# Mutating a minibinder against Asp3

The target was accessory Sec system protein Asp3 from *Fructilactobacillus fructivorans*.

Target sequence: MEAMTVLTWGRYLKPMERYGAQVTYSPTAVTYSSPLLSPGTSVYTWHSRLNFQDARMQGELPILLGKHRYHLASDFTAEPADSVYFKVTIYDQSHDFMKDIIINGHDGDFEYPEHASEYEISLVVKSNQSITFRYLILGEADNFKNLSFKVSPDLKLTEFSYPKARELDVYIGRRDSGSWTVPVQSDHAQIFYRLSNNEINDPAKVDAVIDKLLKAIKQDKQLGKLPTRVRSYGYPLSKINKAKE

Starting binder sequence: MTKEELKTYIRGNARFYLNQLKEYYPNPEFIQRMKRKFQELERESENMTQEEVYKEVQKIIEEIFRRIFGGEED

Folding the sequences together gives this model.
């Protein structure tokens, strides 16, 4: 089973990324401003590997397969609009630099080189005033073909579907820390709802969320026709599956 | 891929998906079982093709997904 990875800015920035920066975390986005940064400075980096000096940093990226083609898609704004780009930095088995791959704009393909062993994805500035960042999606390029995905403003509701979907899976679970995995299933539509702490601790609120989601699904012209399963994910939600039986 | 690159692929996927598992299904016994599966695959990879390693990694990931997304069946 293949998967895609959805990434957000973590709430923990490295010291270098925080220096002189004004950072605001909201339910809808992360707003970052550090207008005195030199062009070519990384303002956030996702890593595939922990390094010794940053032992507190967890690898957020999956390991990629050589000669495979990947796609990066993102939702951010920048002021000025063209003042930010993505950089994929590739290292070999000895942690020696191999190459940089530049992705201008919000989305693009890249090939993971043969003999690559680890990589980073950086958001890099060139005379930037501010960035408002919501999410980044990474996966094999073929899996983005005909993919429809929607993310609610507060990042709590995520929908992934393909035109050939014959079933709908609805996953109700606790809040993700900074990344989550989406299974690639071409014959499924998938809805992920991330419960807030207020919701997860109140069974009546969880039931209300489920009822509201099912009502909205039934009214959707495409999804309302699909056989629908409601599932929980994460430990504290096993009782929800039993309540829905 | 070289044999060392295949081992790095296995270790990297193990780190990534075990971290996902620890957040969404923090069952120590299941996490240790999945960890042992990745470690065993790394050792076995000496005698495996790239395609075989890729498929075995996907099987382990699928088992993790069944626990995260499928509930508490074990």
């Amino acid at each position: 089973m293949e998967a895609m990875t959805v990434l957000t800015w973590g709430r923990y920035l490295k010291p270098m990324e925080r220096y002189g920066a004004q950072v605001t975390y909201s339910p809808t986005a992360v707003t970052y401003s550090s207008p005195l940064l030199s062009p070519g400075t990384s303002v956030y980096t996702w890593h595939s590997r922990l390094n010794f000096q940053d032992a507190r940093m967890q690898g957020e990226l999956p390991i990629l397969l050589g000669k495979h083609r990947y796609h990066l898609a993102s939702d951010f704004t920048a002021e000025p609009a063209d003042s930010v780009y993505f950089k994929v930095t590739i290292y070999d088995q000895s942690h020696d630099f191999m190459k940089d791959i530049i992705i201008n704009g919000h989305d693009g393909d890249f090939e993971y080189p043969e003999h690559a062993s680890e990589y980073e994805i950086s958001l890099v500035v060139k005379s930037n005033q501010s960035i408002t960042f919501r999410y980044l999606i990474l996966g094999e390029a073929d899996n983005f073909k005909n993919l429809s995905f929607k993310v609610s403003p507060d990042l709590k509701l995520t929908e992934f579907s393909y035109p050939k979907a014959r079933e709908l899976d609805v996953y109700i679970g606790r809040r993700d820390s900074g990344s989550w995995t989406v299974p690639v299933q071409s014959d499924h539509a998938q809805i992920f709802y991330r419960l807030s702490n207020n919701e997860i601790n109140d069974p009546a609120k969880v039931d209300a969320v489920i009822d509201k989601l099912l009502k909205a699904i039934k009214q959707d012209k495409q999804l309302g026709k699909l056989p629908t399963r409601v599932r929980s994910y994460g430990y504290p939600l096993s009782k929800i599956n039993k309540a829905k039986e | 891929m070289t044999k060392e690159e295949l081992k790095t692929y296995i270790r990297g996927n193990a780190r990534f998906y075990l971290n996902q598992l620890k957040e969404y299904y923090p069952n120590p016994e299941f996490i240790q079982r999945m960890k042992r599966k990745f470690q065993e695959l790394e050792r076995e990879s000496e005698n495996m093709t790239q395609e075989e390693v890729y498929k075995e990694v996907q099987k382990i990931i699928e088992e993790i997904f069944r626990r995260i997304f499928g509930g508490e069946e074990d």

All structures and binding effects were predicted by computation, and none was measured experimentally.

## Step 1: E23N/F69Y

The binder's Glu23 in helix 1 became asparagine and Phe69 in helix 3 became tyrosine, and predicted binding was improved over the starting design. Glu23 had hydrogen-bonded to target Ser177 but lay near the like-charged Asp176; neutral Asn23 only grazed both. Tyr69 kept the ring contacts with target Tyr171, Pro183, Phe192 and Tyr233 and added a hydrogen bond to the backbone of Thr181.

Either charge relief or the new bond could have helped, and this step could not separate them. The double mutant became the running best.

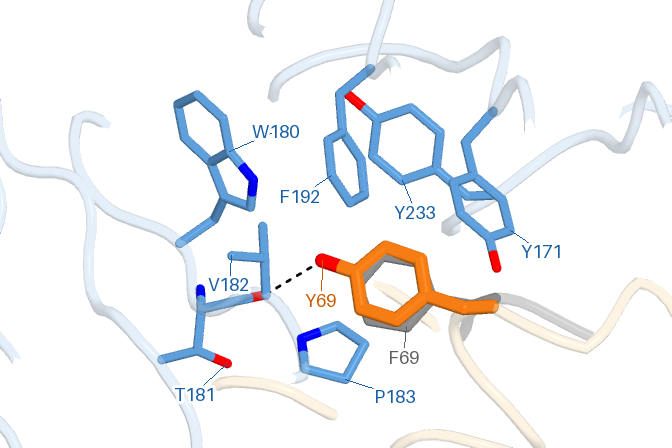
F69Y near target Tyr171, Thr181, Pro183, Phe192 and Tyr233, with the old side chain gray, the new one orange and target residues blue. The close-ups each come from a single predicted structure, whose polar contacts are dashed; only those that persist from model to model count as bonds in the text.

## Step 2: F16D

Replacing Phe16 in binder helix 1 with aspartate caused a large predicted loss. The ring had rested against target Glu60, Leu61, Pro62 and Thr181, whereas aspartate scarcely reached Ile63. Giving up this packing while placing a negative charge near target Glu60 probably accounted for the cost. Phe16 was kept.

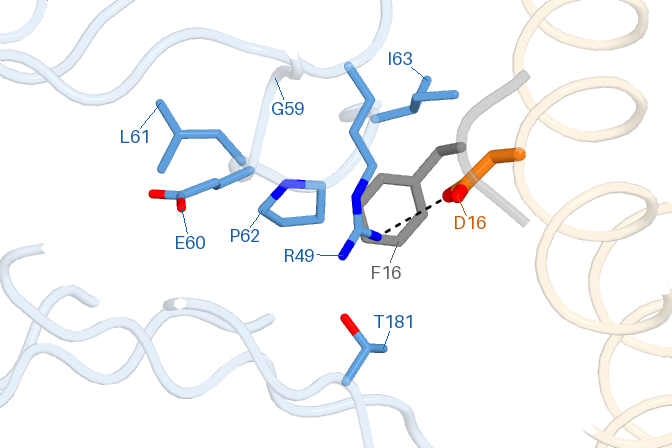
F16D with target Glu60, Leu61, Pro62, Ile63 and Thr181.

## Step 3: P26N

When Pro26 in a binder loop became asparagine, predicted binding was essentially unchanged. Neither residue made a lasting contact with the target, which may explain the tolerance. The mutation was not carried forward.

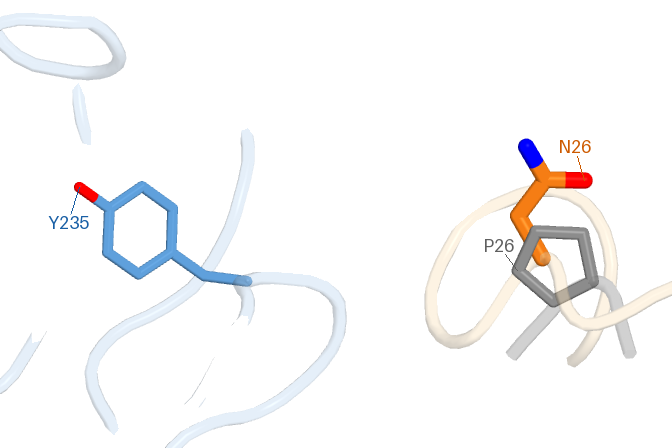
P26N with target Tyr235.

## Step 4: Q58E

Glutamate in place of Gln58 in binder helix 3 left computed binding about level. The glutamine's hydrogen bond to the backbone of target Met1 disappeared, but binder Glu62 formed one to that backbone, possibly compensating. The running best retained Gln58.

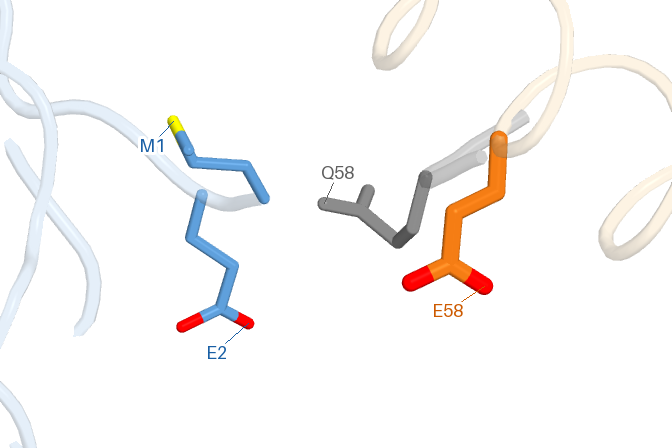
Q58E beside target Met1 and Glu2.

## Step 5: Y54H

Tyr54 in binder helix 3 was changed to histidine, and computed binding went up. Both rings lay against target Leu65, so the local contacts did not explain the gain. Elsewhere, binder Asn13 and Arg15 gained hydrogen bonds to the backbones of target Ile63 and Ser48, respectively, while binder Gln58 lost its bond to target Met1. The smaller ring may have let the binder settle differently. Y54H joined the running best.

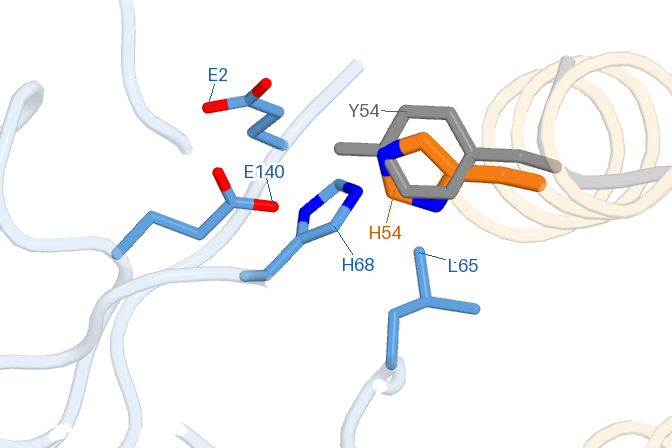
Y54H among target Glu2, Leu65, His68 and Glu140.

## Step 6: Y69F

Returning binder Tyr69 to phenylalanine sharply reduced predicted binding. The ring still met target Tyr171, Pro183, Phe192 and Tyr233, but its hydrogen bond to the Thr181 backbone was gone. Binder Phe16 and Gln20 also lost their packing against that threonine.

Because this mutation removed only a hydroxyl group, it isolated the value of tyrosine as the first step could not. The hydroxyl probably anchored this part of the interface. Tyr69 stayed.

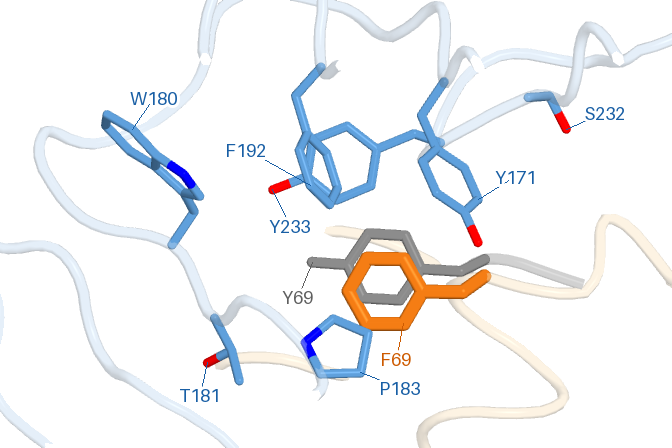
Y69F with target Tyr171, Thr181, Pro183, Phe192 and Tyr233.

## Step 7: F16L

With leucine replacing binder Phe16, computed binding went down. Phenylalanine had spanned target Thr5, Glu60, Leu61, Pro62 and Thr181, of which leucine reached only Glu60. Hydrophobic character alone apparently could not replace the broad ring, and the mutation was dropped.

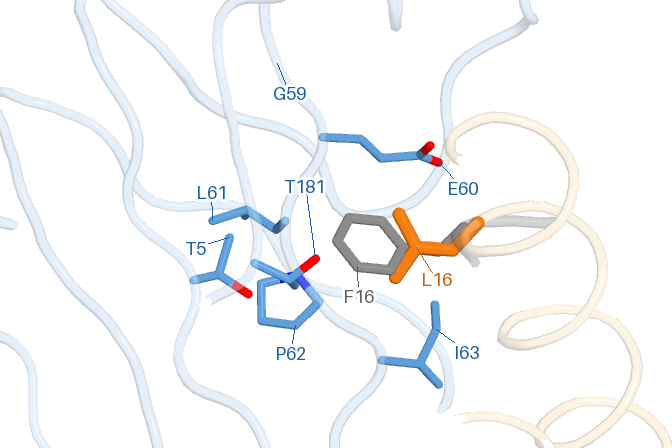
F16L near target Thr5, Glu60, Leu61, Pro62 and Thr181.

## Step 8: Y17E/H54E

Glutamates replaced both Tyr17 in binder helix 1 and His54 in helix 3, and predicted binding was greatly reduced. The binder adopted a different pose. Tyr17 had brushed target Ala3 and Thr181, and His54 had leaned on Leu65. Now Glu17 formed a salt bridge with target Arg174, and Glu54 with target Arg229 and Arg231.

These charge pairs apparently did not make up for leaving the earlier pose, although neither mutation could be blamed individually. Both were discarded.

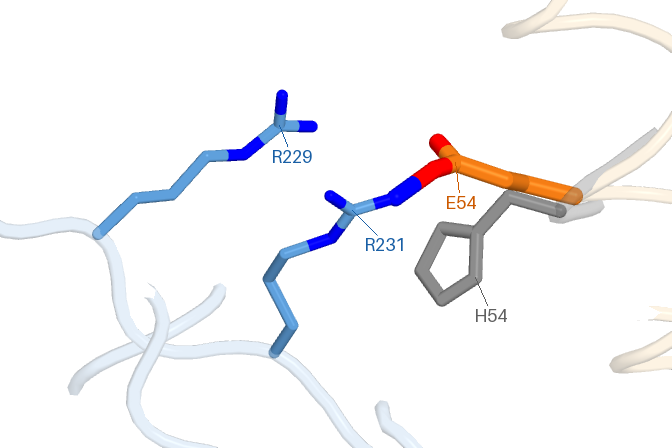
H54E with target Arg229 and Arg231, the old binder superimposed on the new pose.

## Step 9: Q50N

Shortening Gln50 in binder helix 3 to asparagine brought a predicted loss. Glutamine had lain against target Leu65 and hydrogen-bonded to the backbone of Gly66, while asparagine held no consistent contact. Both carry an amide, so the extra methylene of glutamine probably supplied the necessary reach. Gln50 was retained.

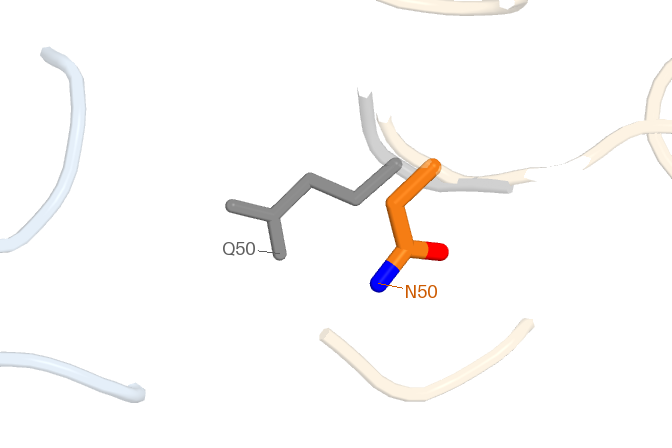
Q50N with the old binder superimposed on the new pose and no target residue near enough to draw.

## Step 10: F16Q

Binder Phe16 was changed to glutamine, leaving predicted binding about the same. The ring's packing gave way to a hydrogen bond with the backbone of target Leu61. That bond may have offset the lost surface, suggesting that a neutral polar side chain could engage this loop in another way. The running best kept Phe16.

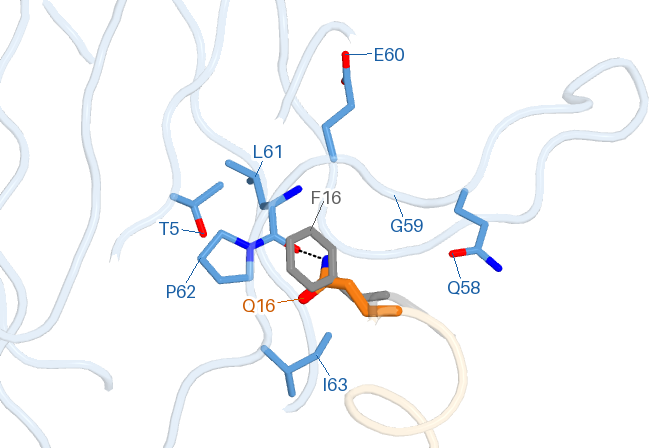
F16Q beside target Glu60, Leu61, Pro62 and Ile63.

## Step 11: F16I

Substituting isoleucine for binder Phe16 reduced predicted binding. The branched side chain settled against target Ile63 and gave up the ring's wider contacts. Like leucine, it offered neither the breadth of phenylalanine nor the hydrogen bond of glutamine, a plausible reason for both losses. It was not adopted.

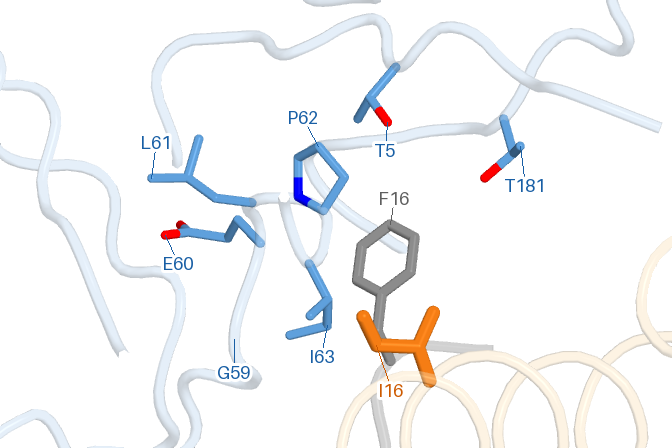
F16I with target Thr5, Glu60, Pro62, Ile63 and Thr181.

## Step 12: F65Y

Phe65 in binder helix 3 became tyrosine, and computed binding went down steeply. The ring kept contact with target Met1 and Thr181 but lost Ala3 and Pro183. Unlike the hydroxyl at binder position 69, this one gained no hydrogen bond, and it may have displaced the ring from a snug, largely nonpolar site. Phe65 remained.

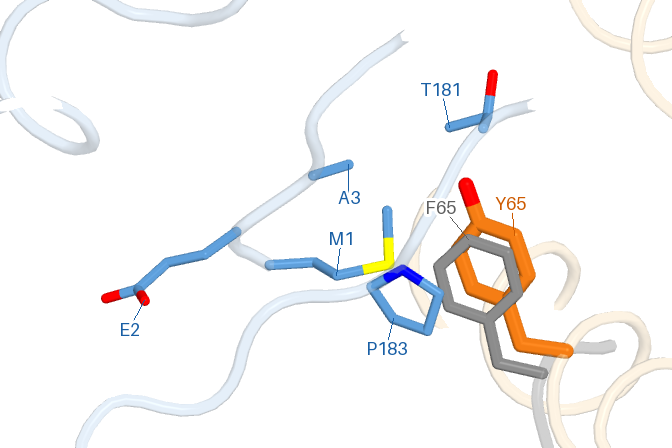
F65Y among target Met1, Ala3, Thr181 and Pro183.

## Step 13: Q20M

Exchanging Gln20 in binder helix 1 for methionine produced a predicted gain. Glutamine had contacted target Trp180 and Thr181 and hydrogen-bonded to the latter's backbone. Methionine kept only the packing with Thr181, while binder Phe65 gained contact with target Val182.

Binder Asn13 and Arg15 also lost their hydrogen bonds to the target backbone, so the contacts gave no simple explanation. A flexible nonpolar side chain may have better suited a patch shared with the binder's aromatic rings. Q20M entered the running best.

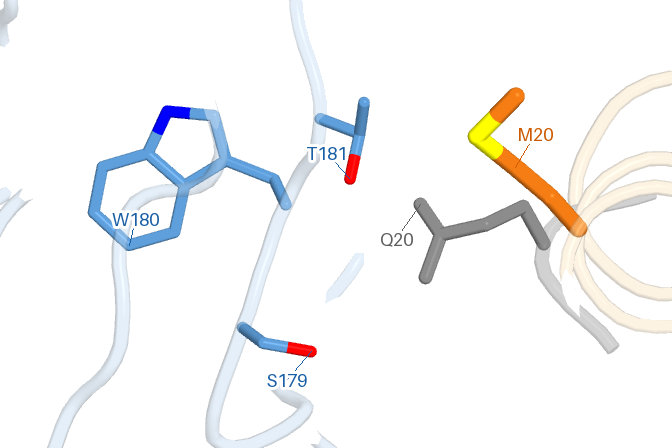
Q20M beside target Ser179, Trp180 and Thr181.

## Step 14: R15I

Isoleucine replaced Arg15 in binder helix 1 with no clear change in predicted binding. Arginine had sat near the similarly positive target Arg49, whereas isoleucine rested on target Gln58. Any repulsion that was relieved may have been weak. Arg15 was kept.

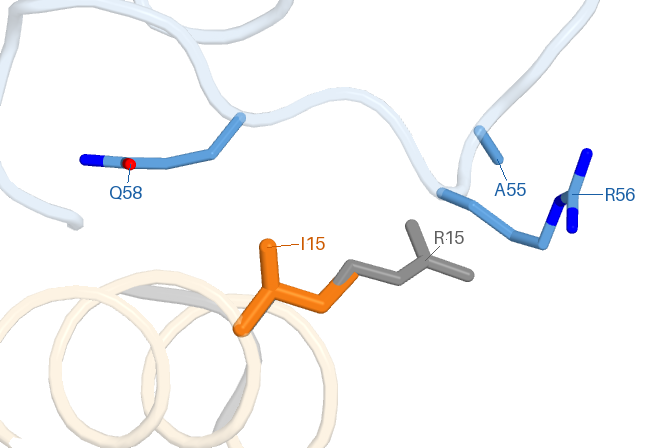
R15I near target Ala55, Arg56 and Gln58.

## Step 15: T8S

Trimming Thr8 in binder helix 1 to serine left predicted binding effectively unchanged. A hydrogen bond to target Gln93 was replaced by glancing contact with Gln93 and Ser117, suggesting that the bond contributed little. The mutation was set aside.

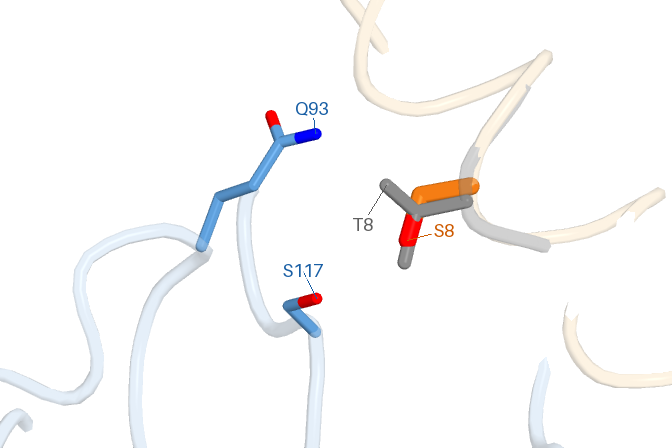
T8S with target Gln93 and Ser117.

## Step 16: E4L

After Glu4 in binder helix 1 became leucine, computed binding held roughly steady. Leucine pressed against target Gln93, which glutamate had only skimmed, but nonpolar contact with this polar residue apparently offered little. Glu4 stayed.

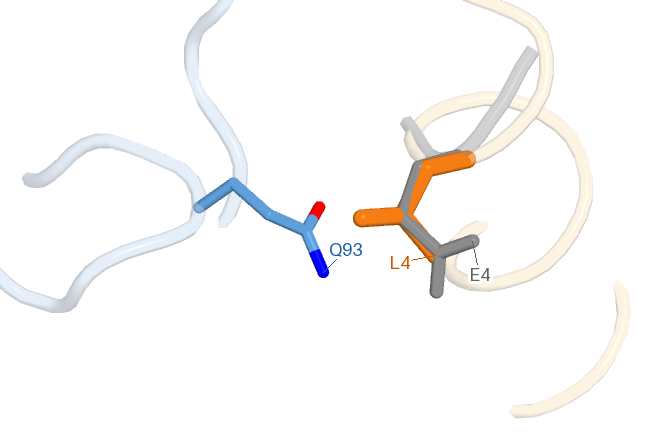
E4L beside target Gln93.

## Step 17: Y69W

Enlarging binder Tyr69 to tryptophan led to a large predicted loss. The indole still met target Tyr171, Pro183 and Tyr233 but lost both the Phe192 contact and the hydrogen bond to the Thr181 backbone. Together with Y69F, this suggested that the site favored a ring with a precisely placed hydroxyl. Tyr69 was retained.

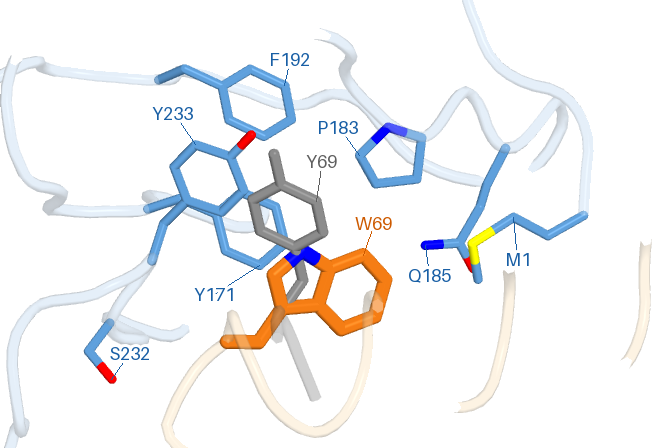
Y69W among target Tyr171, Pro183, Phe192 and Tyr233.

## The final design: Q20M/E23N/Y54H/F69Y

The overall best design came from step 13, and its predicted binding was greatly improved over the start, with a confidently modelled interface.

Final binder sequence: MTKEELKTYIRGNARFYLNMLKNYYPNPEFIQRMKRKFQELERESENMTQEEVHKEVQKIIEEIFRRIYGGEED

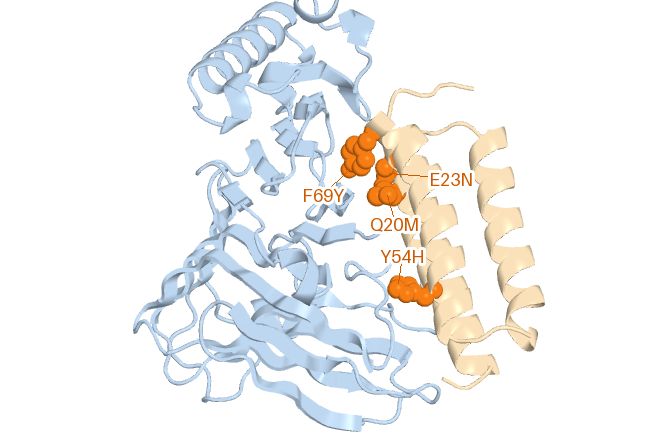
The whole final complex, with the target pale blue, the binder pale orange and the side chains of Q20M/E23N/Y54H/F69Y as orange spheres.

## What Asp3 wants from a binder

The predictions favored an aromatic and nonpolar cluster around target Thr181 to Pro183. Binder position 69 did best with tyrosine, which combined ring packing with a hydrogen bond to the target backbone. Position 65 preferred phenylalanine to tyrosine, and position 20 preferred methionine to glutamine. Facing the target's Glu60 to Pro62 loop, position 16 accepted either a broad phenylalanine ring or a hydrogen-bonding glutamine.

Around target Leu65, where binder Tyr9 also rested, the predictions favored histidine at binder position 54 and the reach of glutamine at 50. Neutral Asn23 suited the neighborhood of target Asp176 in principle but was never tested alone. Binder positions 4, 8, 15, 26 and 58 each tolerated the one substitution tried.

The predictions argued against phenylalanine or tryptophan at binder position 69, tyrosine at 65, asparagine at 50, and leucine, isoleucine or especially aspartate at 16. They also disfavored paired glutamates at 17 and 54, despite the salt bridges these formed.